Biochemist: What surface does this nanobody cover? The target is the thiamine biosynthesis protein ThiS from Verrucomicrobiota.

Target sequence: MNISLNDEPHEIAEGMKLKDFLVKLDLDDFNGWAIAINENVIPRDTFHAVVLHEGDKLLLIQATQGG

Starting nanobody sequence: QVQLQESGGGLVQAGGSLRLSCAASGITLSKYNGAWYRQTPGKQRERIAIIYYFGGTNYVDSVKGRFTISRDDAKNTMYLQMNSLIPEDTAVYYCNLRDVLTEDGPSFWGRGTQVTVSS

Structure prediction before any mutation:
């Protein structure tokens, strides 16, 4: 299935969980990171329960020093 | 052919600084997660810093605030600025690029550069 992360397309397995997708990206420390799916902010304590669907638009934001 | 060319390693006294460079050819650095790994004798290679293709960074606790990963897309080069070095930072340092856009995307490695921090 196809999703996007920060407007970059990703082809992933059907029914992939958000946490498994983040692990695939080597994102293992979520401090300072926020995630939105289809413009809805995802609370960090719910990441484990989120399942991704075809056409989901993910936005991943880090608070950066200097940027 | 993809080549990763590391430079900047060497011997430095504790409290000193080094900047490691990883110049890439045959590949566009900004399309990959870039990372620095290090390995000490008797231990497994560990990832200490990562810069994601989408621009964010993460660090292991032992280097946070002392090391900074960055990249210069115009020069197709990734860097590791290492400040406040301690003898425990002595290791072989490797640069790594990993394709995370595809299921079985390739990974590319530098040959490693020795960093030795004397007390």
């Amino acid at each position: 299935m196809n999703i996007s992360l920060n407007d970059e397309p990703h082809e992933i397995a059907e029914g992939m969980k958000l946490k498994d997708f983040l692990v695939k990206l080597d994102l293992d420390d979520f401090n300072g990171w926020a995630i939105a799916i289809n413009e809805n902010v995802i609370p960090r304590d719910t990441f484990h329960a989120v399942v991704l669907h075809e056409g989901d638009k993910l936005l991943l934001i880090q608070a950066t020093q200097g940027g | 052919q993809v080549q990763l060319q590391e430079s900047g390693g060497g011997l430095v006294q504790a409290g000193g600084s080094l900047r490691l460079s990883c110049a890439a050819s045959g590949i566009t650095l900004s399309k990959y997660n870039g990372a620095w790994y290090r390995q000490t004798p008797g231990k497994q290679r560990e990832r200490i810093a990562i810069i994601y293709y989408f621009g964010g960074t993460n660090y292991v606790d032992s280097v946070k605030g002392r090391f900074t990963i960055s990249r210069d897309d115009a020069k197709n080069t990734m860097y590791l600025q290492m400040n406040s070095l301690i003898p425990e930072d002595t290791a072989v340092y490797y640069c790594n690029l990993r394709d995370v856009l595809t299921e079985d995307g390739p990974s590319f490695w530098g040959r490693g550069t020795q960093v030795t921090v004397s007390s």

Structural biologist: It covers a helix end at target K24 and L25, the acidic loop from D26 to D29, and strand residues including L5, E8, H10, W33 and L60. Numbering runs sequentially along each chain, without an antibody scheme. All structures and binding outcomes here are computed predictions, with nothing measured in an assay.

Biochemist: The first round is L101R+E103I, in CDR3. L101 rests against target E8 and H10, while E103 only grazes target K24. Would swapping these in upgrade predicted binding?

Structural biologist: Yes, a predicted upgrade, and both replacements are kept. R101 retains the leucine's contacts and adds a salt bridge to target E8. I103 lies against target E11 and I12, and both new residues hydrogen bond to E11, backbone to backbone. Adding positive charge and removing negative charge probably suits this acidic strand, though the credit belongs to the pair.

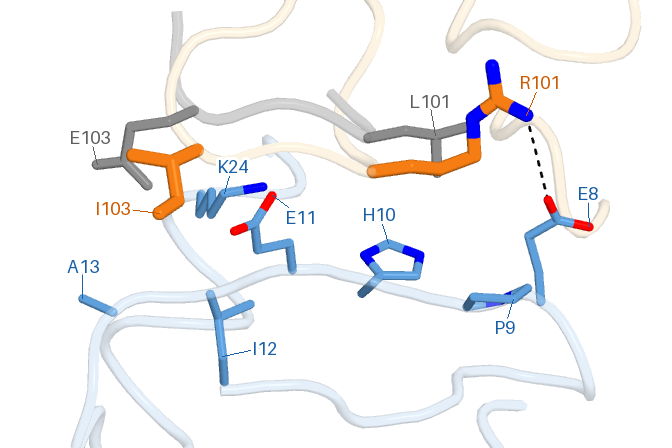
L101R+E103I beside target E8, H10, E11 and I12, with old side chains gray, new ones orange and target residues blue. These views use one predicted model apiece and draw its polar contacts as dashes; the discussion ignores those that don't recur across predictions.

Biochemist: R98, also in CDR3, forms a salt bridge with target D26 and a hydrogen bond to the target's K24 backbone. Does R98Q leave predicted affinity intact?

Structural biologist: No, it drops sharply, so R98 stays. Glutamine finds no lasting partner, and binder N58 and K64 lose their links to target D29. The charge pair may help anchor the whole acidic loop.

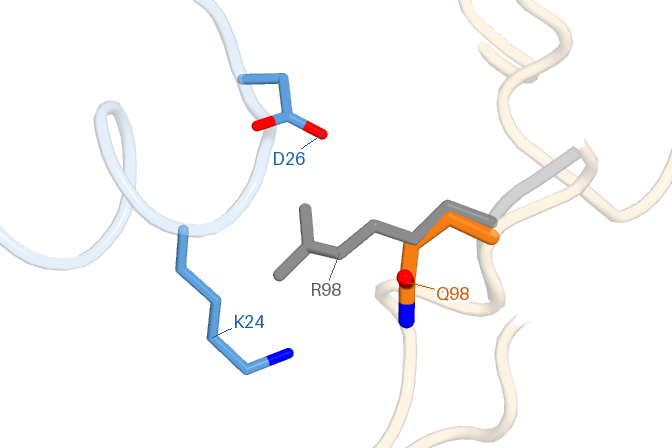
R98Q with target K24 and D26.

Biochemist: In CDR2, the T57 backbone hydrogen bonds to target Q62. If the best design so far acquires T57K, which way does modelled binding move?

Structural biologist: Upward, most likely, and K57 is carried forward. The backbone bond persists, and binder N58 now leans against target W33. The lysine side chain gains no partner, so the cause is unclear, though extra positive charge may suit an acidic target.

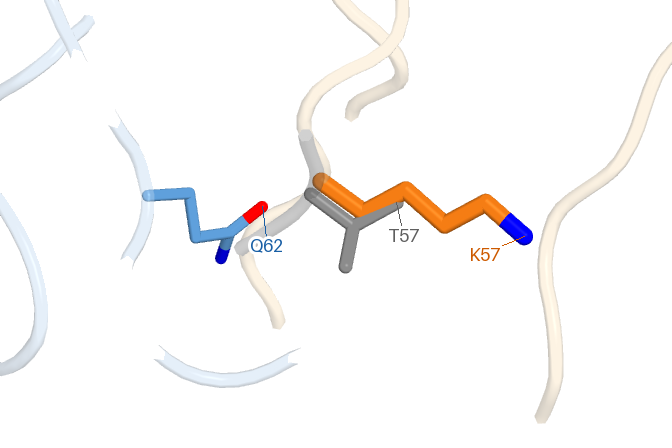
T57K with target Q62.

Biochemist: N33 in CDR1 hydrogen bonds to the backbone of target L25. Suppose we swap in N33Q. Is that a predicted upgrade?

Structural biologist: No, a downgrade in the model, so N33 remains. Glutamine keeps that bond and adds one to target D26, but binder Y52 shifts from target D26 and L27 toward L25. The longer side chain may unsettle its neighbor's packing.

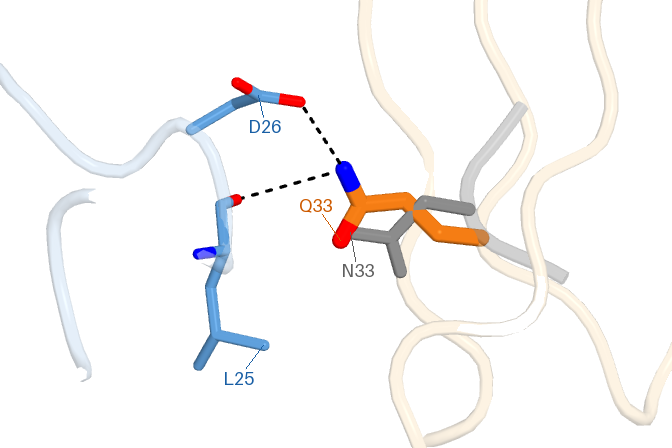
N33Q with target L25 and D26.

Biochemist: Y52 in CDR2 sits against target D26, L27 and W33, and hydrogen bonds to the D26 backbone. Does predicted affinity survive Y52F?

Structural biologist: It actually increases, and F52 is adopted. The ring touches the same residues without the hydrogen bond, while binder I50 and N58 lose some packing. The contacts don't explain the gain. Perhaps the hydroxyl costs more to strip of water than its bond repays.

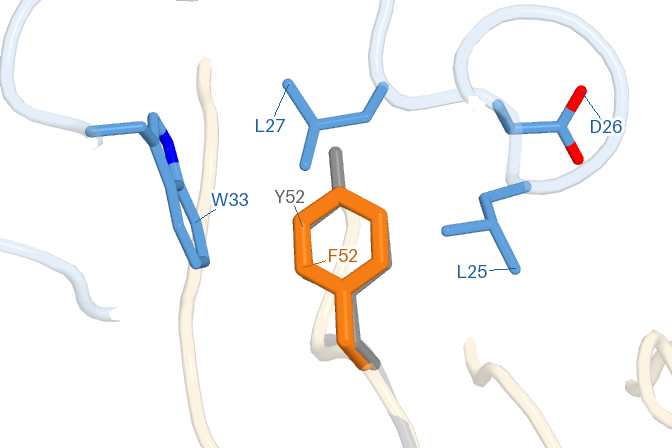
Y52F with target L25, D26, L27 and W33.

Biochemist: Nearby, F54 nestles against target L5, W33 and L60. Where would F54V take predicted binding?

Structural biologist: Far downward, most likely, so F54 stays. Valine touches target L5 and N6 but misses W33 and L60, and binder R101 loses its salt bridge to target E8. Valine is probably too small to span this hydrophobic patch.

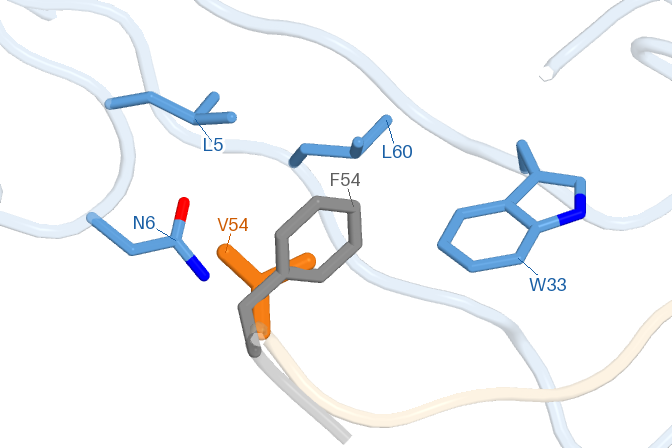
F54V with target L5, N6, W33 and L60.

Biochemist: F52 covers target D26, L27 and W33. Would F52G be an upgrade in the model?

Structural biologist: No, a large predicted downgrade, and it is discarded. Glycine makes no stable contact. Binder R47 and K64 also lose their salt bridges to target D28 and D29, respectively, suggesting that the ring helps seat the surrounding interface.

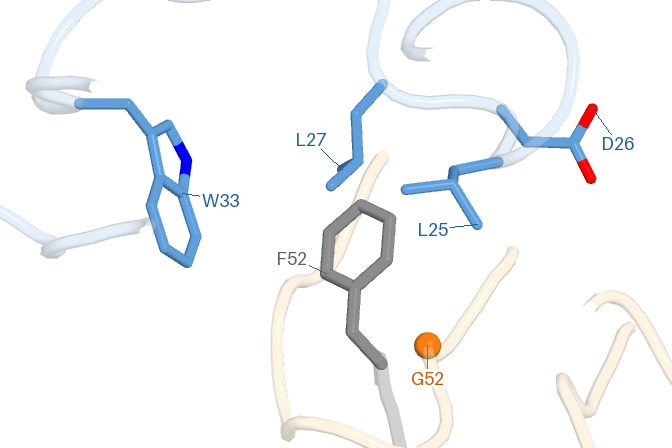
F52G with target L25, D26, L27 and W33.

Biochemist: T102 in CDR3 hydrogen bonds to target K24 through its own backbone. Does T102W leave computed affinity intact?

Structural biologist: No, it falls steeply, and T102 stays. The backbone bond survives and nothing else changes among the contacts, so they offer no explanation. A bulky side chain might strain the loop.

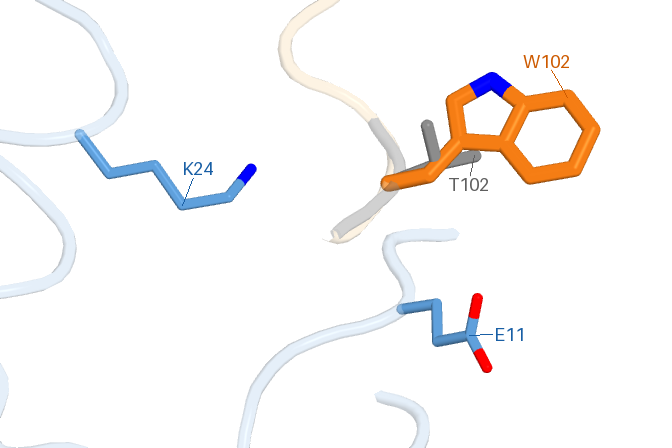
T102W with target E11 and K24.

Biochemist: Back to R98, which holds target D26 and the K24 backbone. With R98E, which direction does predicted binding go?

Structural biologist: Strongly downward, so arginine remains. Both interactions vanish, and glutamate places a negative charge close to target D26. Repulsion probably compounds the loss of the salt bridge.

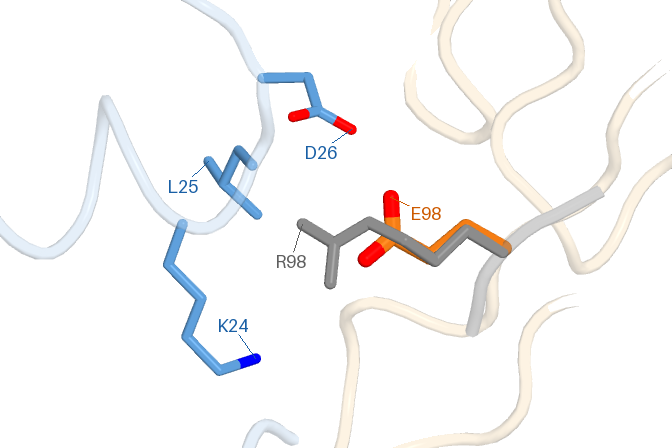
R98E with target K24, L25 and D26.

Biochemist: This round is F54M+N58F, in CDR2. F54 contacts target L5, W33 and L60, and N58 hydrogen bonds to target W33 and the D29 backbone. Would the pair upgrade predicted binding?

Structural biologist: No, the model gives a large downgrade, and neither is kept. M54 moves to target L5, N6 and E8. F58 meets target L27, F30, W33 and Q62 but loses the asparagine's hydrogen bonds, while binder F52 leaves target D26 and W33. The new packing seems to displace a better arrangement, but this round can't apportion blame.

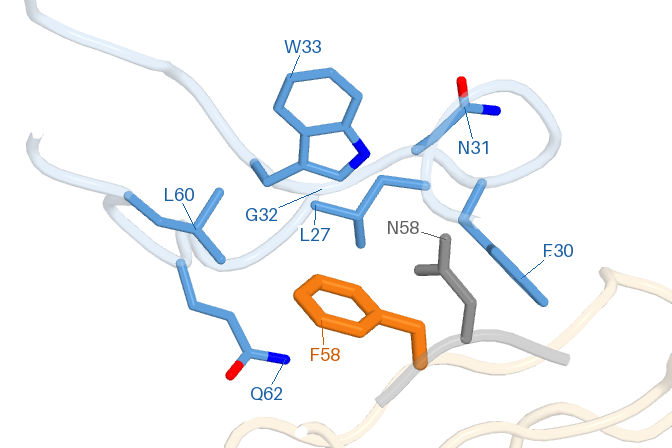
N58F with target L27, F30, W33 and Q62.

Biochemist: Again starting from R98, with its bonds to target D26 and the K24 backbone, does R98K leave predicted affinity intact?

Structural biologist: Yes, it is about the same, and the best design so far keeps arginine. Lysine preserves the salt bridge to target D26 without the bond to K24. That suggests the positive charge is what matters most here.

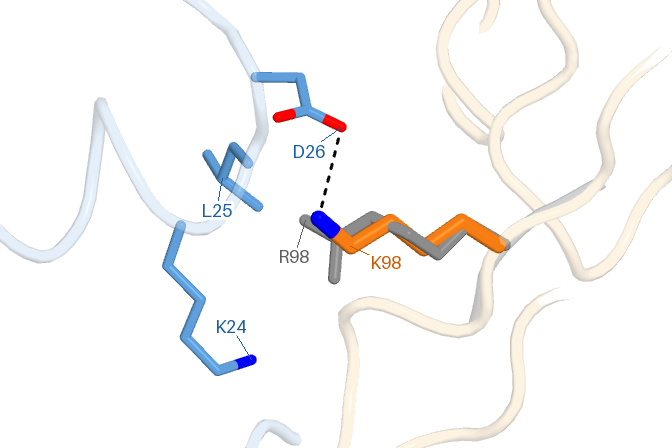
R98K with target K24, L25 and D26.

Biochemist: And if R98W replaces that same arginine beside target D26 and K24, where does modelled binding move?

Structural biologist: A long way down, so it is set aside. Tryptophan lies against target D26 and hydrogen bonds to it, but the salt bridge is gone, as are those from binder R47 to target D28 and binder K64 to target D29. Bulk apparently can't substitute for charge.

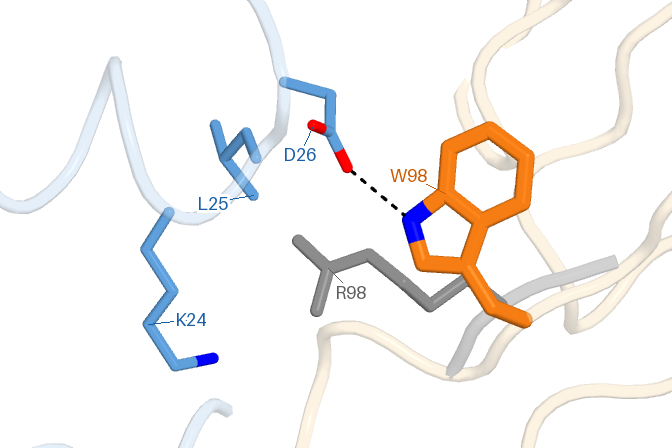
R98W with target K24, L25 and D26.

Biochemist: R101 touches target E8 and H10, pairs its charge with E8, and bonds to the E11 backbone. Suppose we swap in R101S. A predicted upgrade?

Structural biologist: No, a large downgrade in the prediction, and R101 stays. Serine keeps target H10 and the backbone bond but loses E8, and binder I103 loses its backbone bond to target E11. Arginine's reach and charge probably hold CDR3 along this strand.

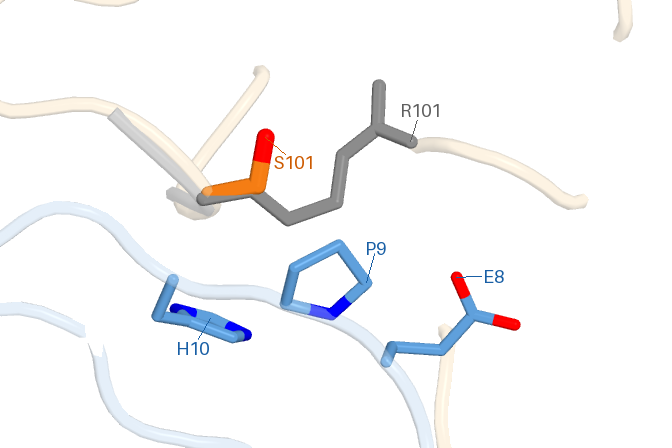
R101S with target E8, P9 and H10.

Biochemist: F54 spans target L5, W33 and L60. Does F54M on its own leave expected affinity intact?

Structural biologist: No, it drops heavily, so phenylalanine remains. Methionine reaches target L5 and L60 but, like valine, misses W33. The patch seems to need a broad aromatic ring. This replacement alone could account for the drop with F54M+N58F, leaving the effect of N58F unresolved.

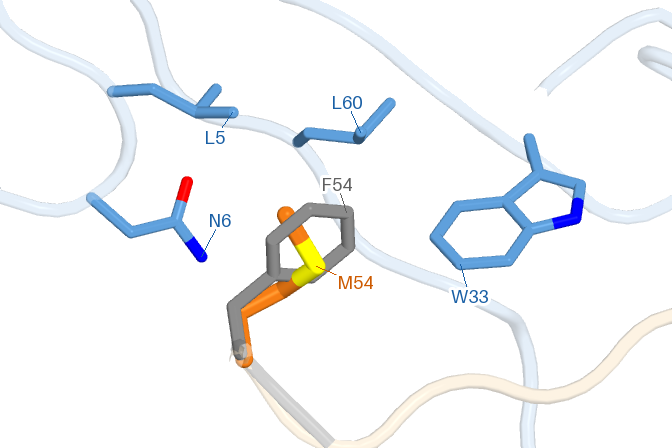
F54M with target L5, N6, W33 and L60.

Biochemist: If R98, the partner of target D26 and the K24 backbone, undergoes R98N, which way does predicted binding move?

Structural biologist: Downward, most likely, though less than with glutamine, glutamate or tryptophan. R98 is retained. Asparagine hydrogen bonds to target D26, which may partly compensate for the salt bridge. Tryptophan also bonds there, but it disrupts other contacts that asparagine spares.

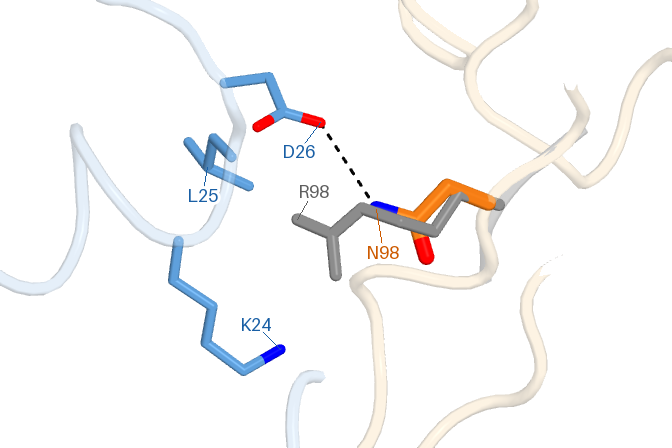
R98N with target K24, L25 and D26.

Biochemist: F52 lies against target D26, L27 and W33. Would swapping in F52L upgrade predicted binding?

Structural biologist: No, it is a predicted downgrade, milder than with glycine, and F52 stays. Leucine touches only target D26, and binder K57 and N58 lose their hydrogen bonds to target Q62 and D29, respectively. It probably fills only part of the ring's space.

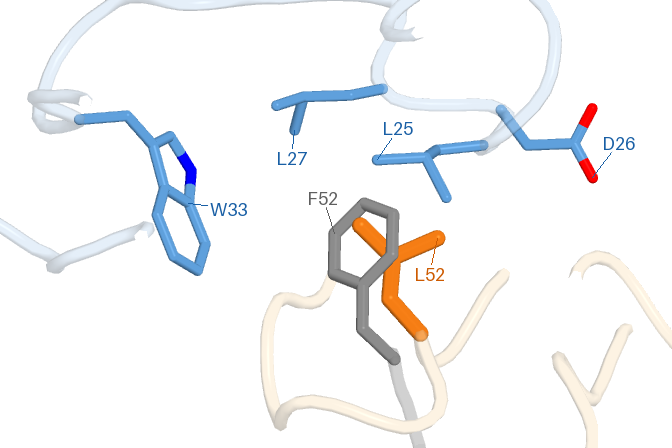
F52L with target L25, D26, L27 and W33.

Biochemist: Which design comes out best overall?

Structural biologist: The one carrying Y52F+T57K+L101R+E103I. It is predicted to bind far better than the start, and its interface is modelled with confidence.

Final sequence: QVQLQESGGGLVQAGGSLRLSCAASGITLSKYNGAWYRQTPGKQRERIAIIFYFGGKNYVDSVKGRFTISRDDAKNTMYLQMNSLIPEDTAVYYCNLRDVRTIDGPSFWGRGTQVTVSS

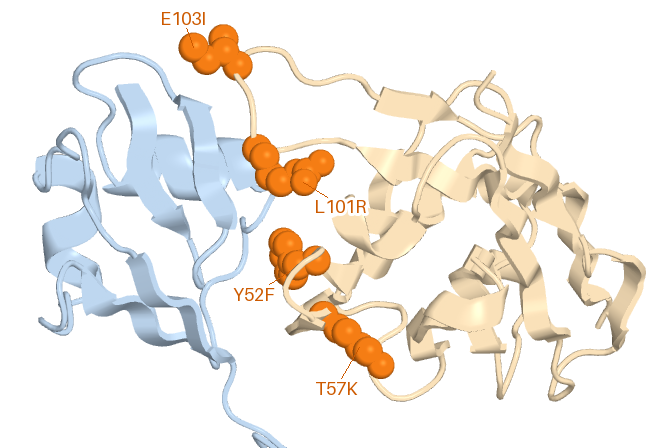
The whole final complex, with the target pale blue, the binder pale orange and side chains that differ from the start as orange spheres.

Biochemist: So what does this target want from a binder?

Structural biologist: The predictions favor aromatic rings around target W33, with positive charges facing the acidic residues nearby. Binder positions 52 and 54 both do best with phenylalanine, the first covering target D26, L27 and W33, the second L5, W33 and L60. Position 98 needs arginine or lysine opposite target D26, and position 101 favors arginine opposite target E8, with isoleucine at 103 against target E11 and I12. Lysine beats threonine at 57, for uncertain reasons. Binder R47 and K64 also form salt bridges with the acidic loop, though neither is varied here.

The predictions argue against smaller or nonaromatic side chains at binder 52 and 54, neutral or acidic ones at 98, serine at 101, glutamine at 33 and tryptophan at 102. They also caution against valuing a new hydrogen bond or packing contact without checking what its neighbors lose.